Student: The target is queuine tRNA-ribosyltransferase from Halobacteria, possibly a single domain of it: MRLYYTGASPDNLRKARQHAPSHVHGAGWTPDKMTPHDVPFFVDNGAFTDSFEWESWFDALEKAKVEMPRLPDFIVWPDVHGDAEATFELCDRLFNVELNREGRALLARRRDFDRFIALHPGLPLDEQFDRALSLGADGVFVGGPSRWQRSRGAEIVRRAKDVGCRGVKETSRLRVHLGNPGSAEGLVWAYRVGFDSVDTTSIFQNQSWGWLEALEAATDETHTPTPDTAQAELGAWST

The starting design is a 66-residue minibinder: MERLEEFLSSFDDAEELFDELVAQFTPEEIDYFVGQPEFRRELYRLKYRLGRDAFDALIDKLEALL

Predicted complex (target, then binder):
Amino acid sequence: MRLYYTGASPDNLRKARQHAPSHVHGAGWTPDKMTPHDVPFFVDNGAFTDSFEWESWFDALEKAKVEMPRLPDFIVWPDVHGDAEATFELCDRLFNVELNREGRALLARRRDFDRFIALHPGLPLDEQFDRALSLGADGVFVGGPSRWQRSRGAEIVRRAKDVGCRGVKETSRLRVHLGNPGSAEGLVWAYRVGFDSVDTTSIFQNQSWGWLEALEAATDETHTPTPDTAQAELGAWST
Amino acid sequence: MERLEEFLSSFDDAEELFDELVAQFTPEEIDYFVGQPEFRRELYRLKYRLGRDAFDALIDKLEALL
């Protein structure tokens, strides 16, 4: 599984690798906090503090292309916490703006970023998946409150696998990211259910290395594939 | 445009889709369709049917046409 840390430092990432060596450890960056470390990362949209800001987000994507030593593993498209309909309204506006940038928008899809669409309470999952696929999602970001994540997460992972099985080739799977599992038990649950990645703030803030040791112990019970090869692009369970 | 969604859904091979698209439509018509959000949504749904590599190749051919 891939773990992304808010406010990641080289020293803390090194410690994380020591406690959970079977997993990939990287950075979760907001638009204004991106630091040029040569580690795996994703770009958050910054919506959790205030309303989503278009210009700030576009500037962050340009920084991710030009200033970072590698491309992000994915970017999170605009969202509104706890509100699926408002989230898709923002995503629809982005999709229409992307067209108005003509040939650049078409070319950018091929080269720039894997797009994750955030899922929230407020719409049926069938509708949310249908809308996410029409936007060209490469993955889904499970947002919302912890209770909703725990009640819907396994179904979301199953539906993402089902998308990959609709075609002639299984290489088209949706990746699934869990937003901030909040506990050692939540982290182990995310791994066992089959999430491809998670993000966390509290492990580095509170030095909660025991959460990573619990994850590594659960991994040893199930025997881990190589940590950097399949989980972000192919889905952890496709092979 | 009414039947274009059905057209896109009737193929399981990206090269066959592209060849038939250029056989039925002019480059100017195809450019107009790519400009429509509705068509682009249906185009992106092909990613999950054709696979990422075949879809990327289809996008490359469309870019070269335009």

Where do they meet?

Tutor: Every structure and outcome here is a computed prediction, with no binding measurements behind it. The binder's helix 4 lies across a patch formed by target residues F95, L99, L133 to G136, and V163. Binder R40, R41 and Y44 gather around target F95, while binder Y48 reaches L133 and V163. Nearby acidic residues offer salt bridges: binder R41 pairs with target D92, R45 with D130, K47 with D138, and R52 with D114. Throughout, residues numbered up to 66 are the binder's, and higher ones are the target's.

Student: The first round is G35→W + K47→E. What happens?

Tutor: Predicted binding stays about the same, so the starting design remains the current lead. In helix 4, K47 has a salt bridge to target D138 and a hydrogen bond to the G136 backbone, and glutamate keeps neither. In helix 3, the tryptophan reaches target G103, where glycine has no steady partner. The binder also shifts, bringing Y44 against S134 but separating R40 from L99 and R52 from D114. Gains may be offsetting losses.

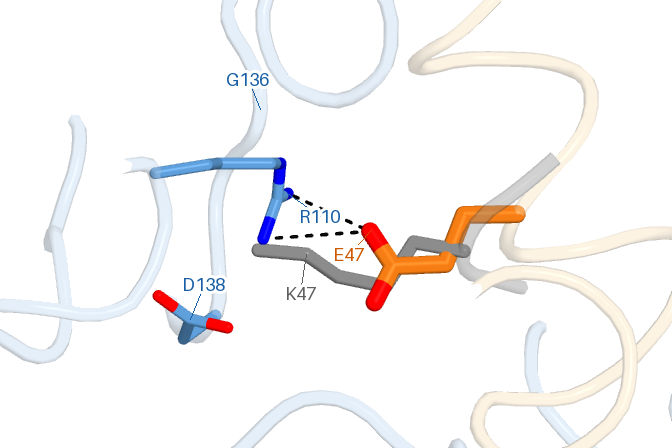
K47→E beside target R110, G136 and D138, with the old side chain gray, the new one orange and target residues blue. Each close-up shows one of several predicted models, with close polar atoms joined by dashes; only those that persist from model to model count as bonds in the text.

Student: What about E38→D + R41→N, both in helix 4?

Tutor: The pair performs much like the current lead in silico and is not kept. Position 38 makes no lasting contact either way. Asparagine at 41 still touches target S134 but loses arginine's contact with F95 and its salt bridge to D92, which suggests that bridge is dispensable.

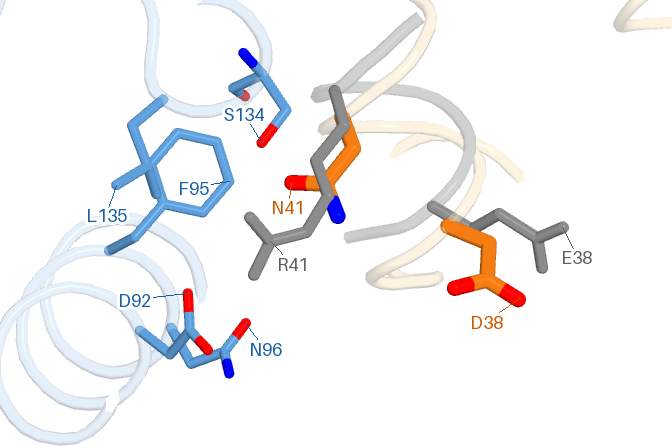
E38→D + R41→N, shown with target D92, F95 and S134.

Student: And V34→A + R45→Y?

Tutor: That is predicted to impair binding. V34, in helix 3, only grazes target L99 and L106, while R45, in helix 4, pairs with D130 and rests against S134. The variant cannot be placed reliably, so its contacts are unknown. Tyrosine cannot replace the charge pairing, a plausible cause, but the two mutations are not separated.

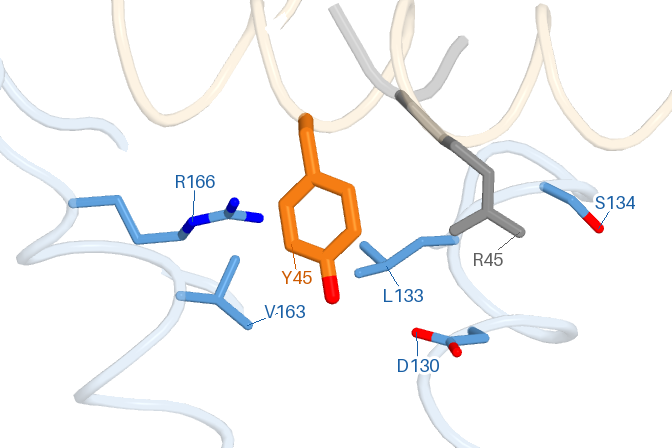
R45→Y near target D130, L133 and S134.

Student: How does R41→P fare?

Tutor: The modelled interface deteriorates sharply, leaving no trustworthy arrangement to inspect. Arginine's contacts with target D92 and F95 are unlikely to be the whole story, since asparagine gives them up at little cost. More probably, proline distorts helix 4, because its ring restricts the backbone and it lacks the amide hydrogen used in helical hydrogen bonds.

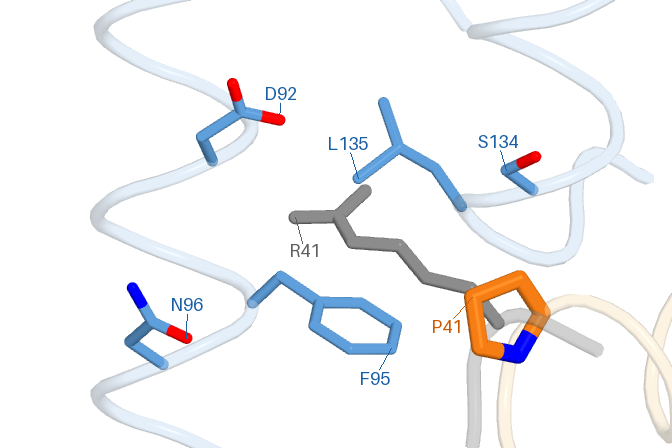
R41→P with target D92, F95 and S134.

Student: What does E63→K do in helix 5?

Tutor: It is expected to reduce affinity. The glutamate lies against target L106, while the lysine variant has no dependable placement. That stretch of the target carries R104, R110 and R111, so reversing the charge may introduce repulsion.

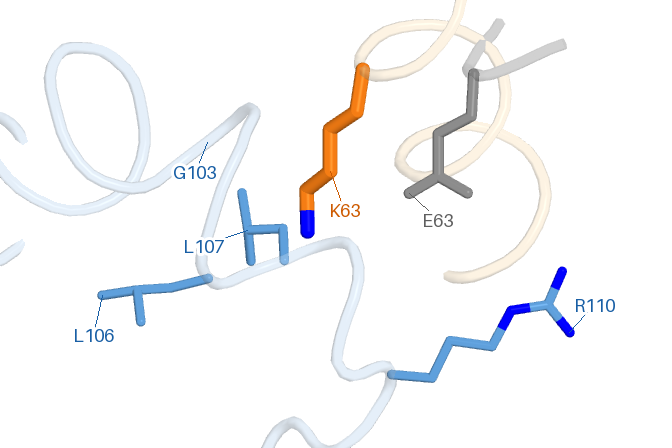
E63→K alongside target L106, L107 and R110.

Student: Next is R40→K + I59→V.

Tutor: Expected affinity is essentially unchanged, and the current lead stands. Lysine still lies against target F95 and L99, though arginine's hydrogen bond to the F95 backbone is gone. The long aliphatic stem they share may be what counts. In helix 5, position 59 trades a glancing contact with L106 for one with R111.

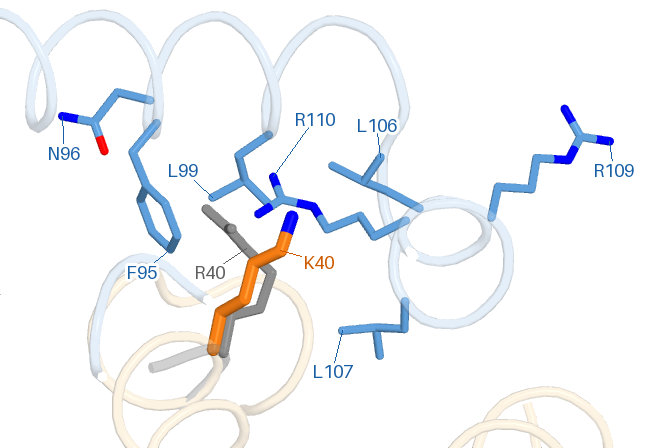
R40→K among target F95, N96, L99 and L106.

Student: What comes of P37→K?

Tutor: It underperforms in silico. P37 sits early in helix 4 and only brushes target F95 and N96, and the variant's position is uncertain, so the contacts don't explain the loss. Proline often suits the start of a helix, and may help set its geometry here.

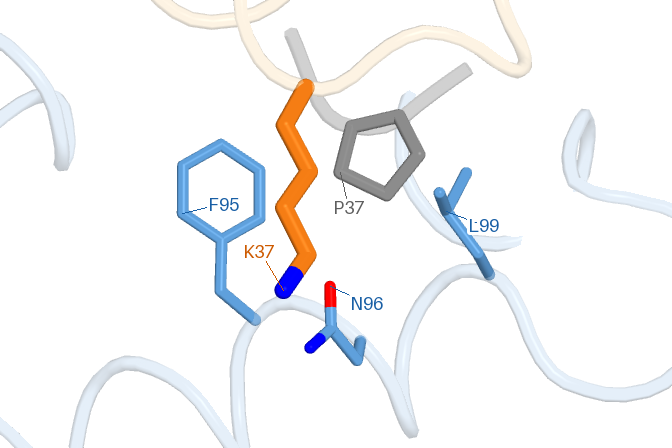
P37→K next to target F95, N96 and L99.

Student: And R49→L, toward the other end of that helix?

Tutor: The modelled interface holds level, and the mutation is left behind. Arginine skims target G167 and V168, leucine skims R166, and binder E63 gains a contact with A108. This peripheral position seems not to need its charge.

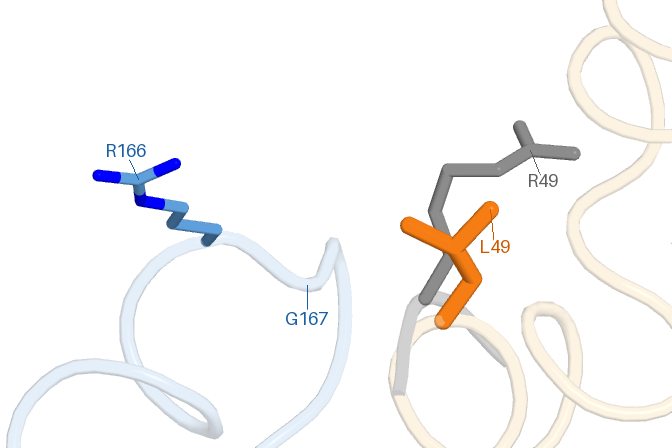
R49→L by target R166 and G167.

Student: What is the prediction for Y44→I?

Tutor: Little change in predicted binding, so the current lead stays. In the middle of helix 4, tyrosine touches target F95 and G136, whereas isoleucine keeps only F95. The binder shifts, and its loop residue D12 meets V168. A nonaromatic, hydrophobic side chain apparently suffices against F95.

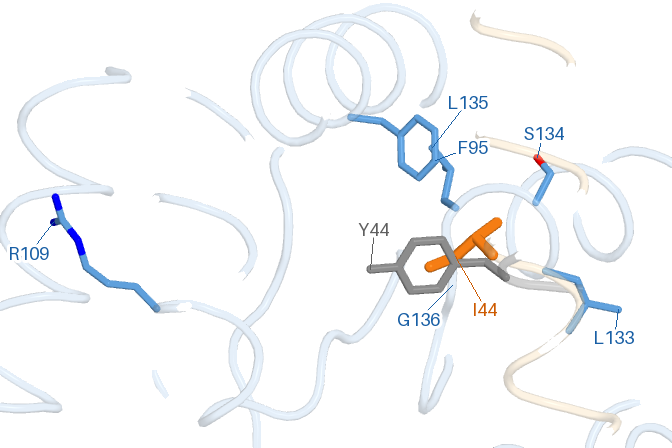
Y44→I with target F95, S134 and G136.

Student: Then how about Y44→F + D60→I?

Tutor: Together they are predicted to impair binding, and no reliable complex emerges. Phenylalanine retains the ring that meets target F95 and G136, dropping only the hydroxyl, which the tolerated isoleucine also lacks. That casts some suspicion on D60→I. Although D60 has no steady contact, its charge in helix 5 may complement the target's arginines. Neither mutation is tested alone, however.

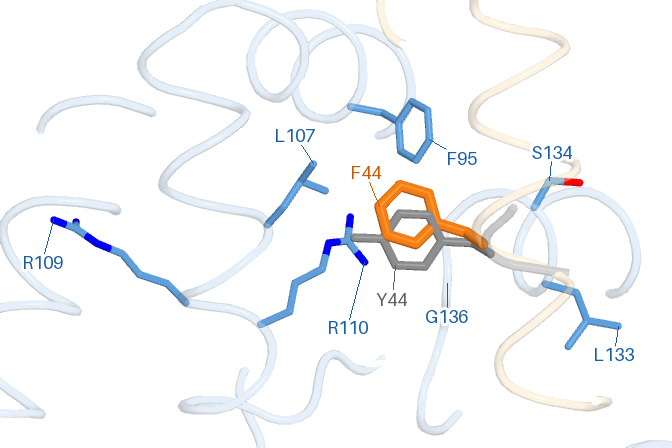
Y44→F amid target F95, L133, S134 and G136.

Student: What happens with G35→S + D56→S?

Tutor: It is roughly a tie in silico, and neither is carried forward. The original residues, in helices 3 and 5, have no stable partners, and the serines only graze target L99 and R111, respectively. Binder K47 loses its hydrogen bond to the G136 backbone with no evident net cost.

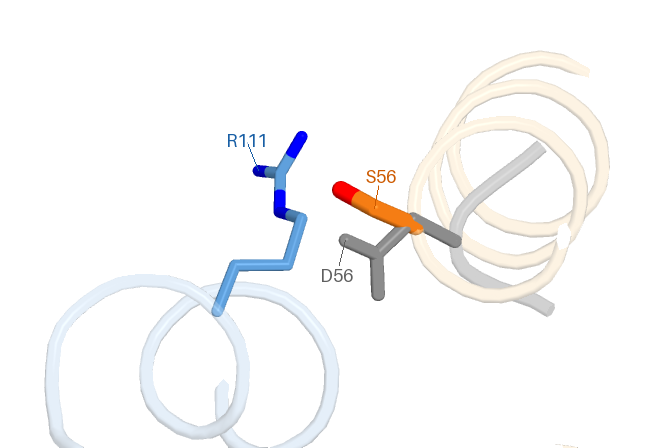
D56→S beside target R111.

Student: And Y44→D?

Tutor: This one is expected to reduce affinity. Tyrosine's contacts are with target F95 and G136, and aspartate's cannot be assigned with confidence. Since isoleucine is tolerated, the likely problem is putting a short, charged group against a nonpolar surface, where shedding its water is costly.

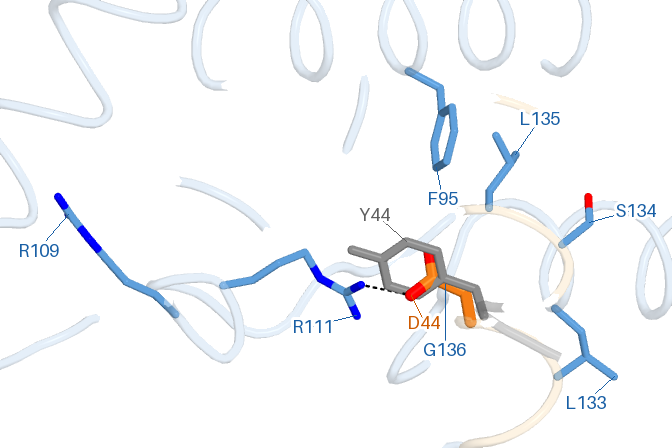
Y44→D near target F95, L135 and G136.

Student: How does R41→M + Y44→P compare?

Tutor: It underperforms badly in silico, with no credible placement on the target. Both original residues touch target F95, and methionine cannot reproduce the salt bridge to D92. A mid-helix proline is the likelier culprit, echoing R41→P, though this round cannot divide the blame.

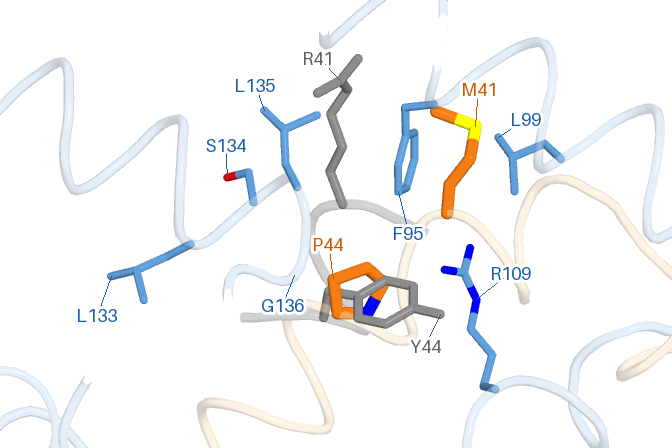
R41→M + Y44→P, shown with target F95, S134 and G136.

Student: What about Y48→F, also in helix 4?

Tutor: It is predicted to improve binding greatly, and becomes the current lead. Tyrosine touches target L133, G136 and V163 and hydrogen-bonds to the A137 backbone. Phenylalanine gives up G136 and that bond, keeps L133 and V163, and adds R173 and L174. Elsewhere, binder R40 exchanges L99 for L106, Y44 gains S134, and R52 gains S172. The pocket is largely hydrophobic, so removing the hydroxyl probably lets the ring settle in better. A hydrogen bond does not always repay the cost of burying a polar group.

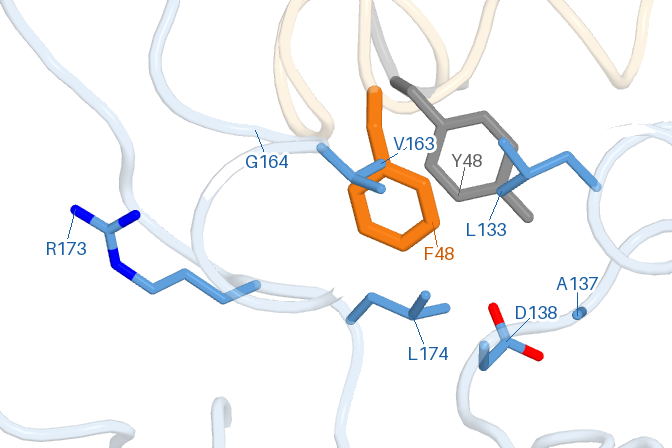
Y48→F among target L133, A137, V163, R173 and L174.

Student: On that background, what does R49→K + I59→T do?

Tutor: The pair outperforms the current lead in silico, and both are kept. Lysine at 49 only brushes target R166, as arginine does. In helix 5, I59 now lies against L107 and A108, and the smaller, more polar threonine retains just L107. Binder R41 gains a contact with L135. These small differences don't clearly explain the gain, and neither mutation can take the credit alone.

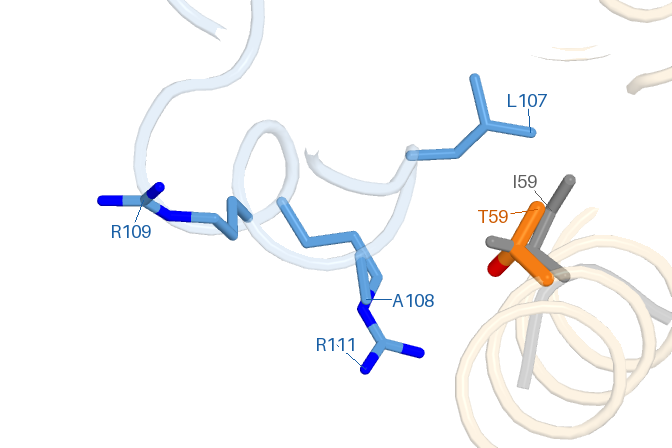
I59→T with target L107, A108 and R111.

Student: Which design comes out best overall?

Tutor: The one carrying Y48→F + R49→K + I59→T: MERLEEFLSSFDDAEELFDELVAQFTPEEIDYFVGQPEFRRELYRLKFKLGRDAFDALTDKLEALL

It is predicted to bind far better than the start, with a confidently modelled interface. Helix 4 remains central. Around it, binder D31 and D60 form salt bridges with target R104 and R111, respectively, and D12 makes a backbone hydrogen bond to R166.

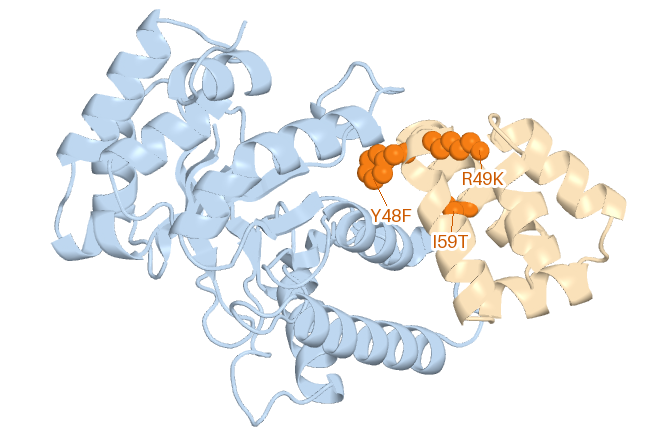
The whole final complex, with the target pale blue, the binder pale orange and the side chains that differ from the start as orange spheres.

Student: So what does this target want from a binder?

Tutor: The predictions favor an unbroken helix 4 with a hydrophobic center. The clearest preference is phenylalanine over tyrosine at 48, facing target L133, V163 and L174. Position 44 suits a bulky, largely nonpolar side chain against F95, and 40 accepts arginine or lysine.

Around that center, the best model has complementary charges. Binder R41, R45, K47 and R52 face the target's aspartates, while binder D31 and D60 face its arginines. The bridges from 41 and 47 appear negotiable, whereas the one from 45 may matter more. Lysine at 49 and threonine at 59 are favored as a pair.

The predictions argue against proline in the middle of helix 4, aspartate at 44, and lysine in place of either P37 or E63.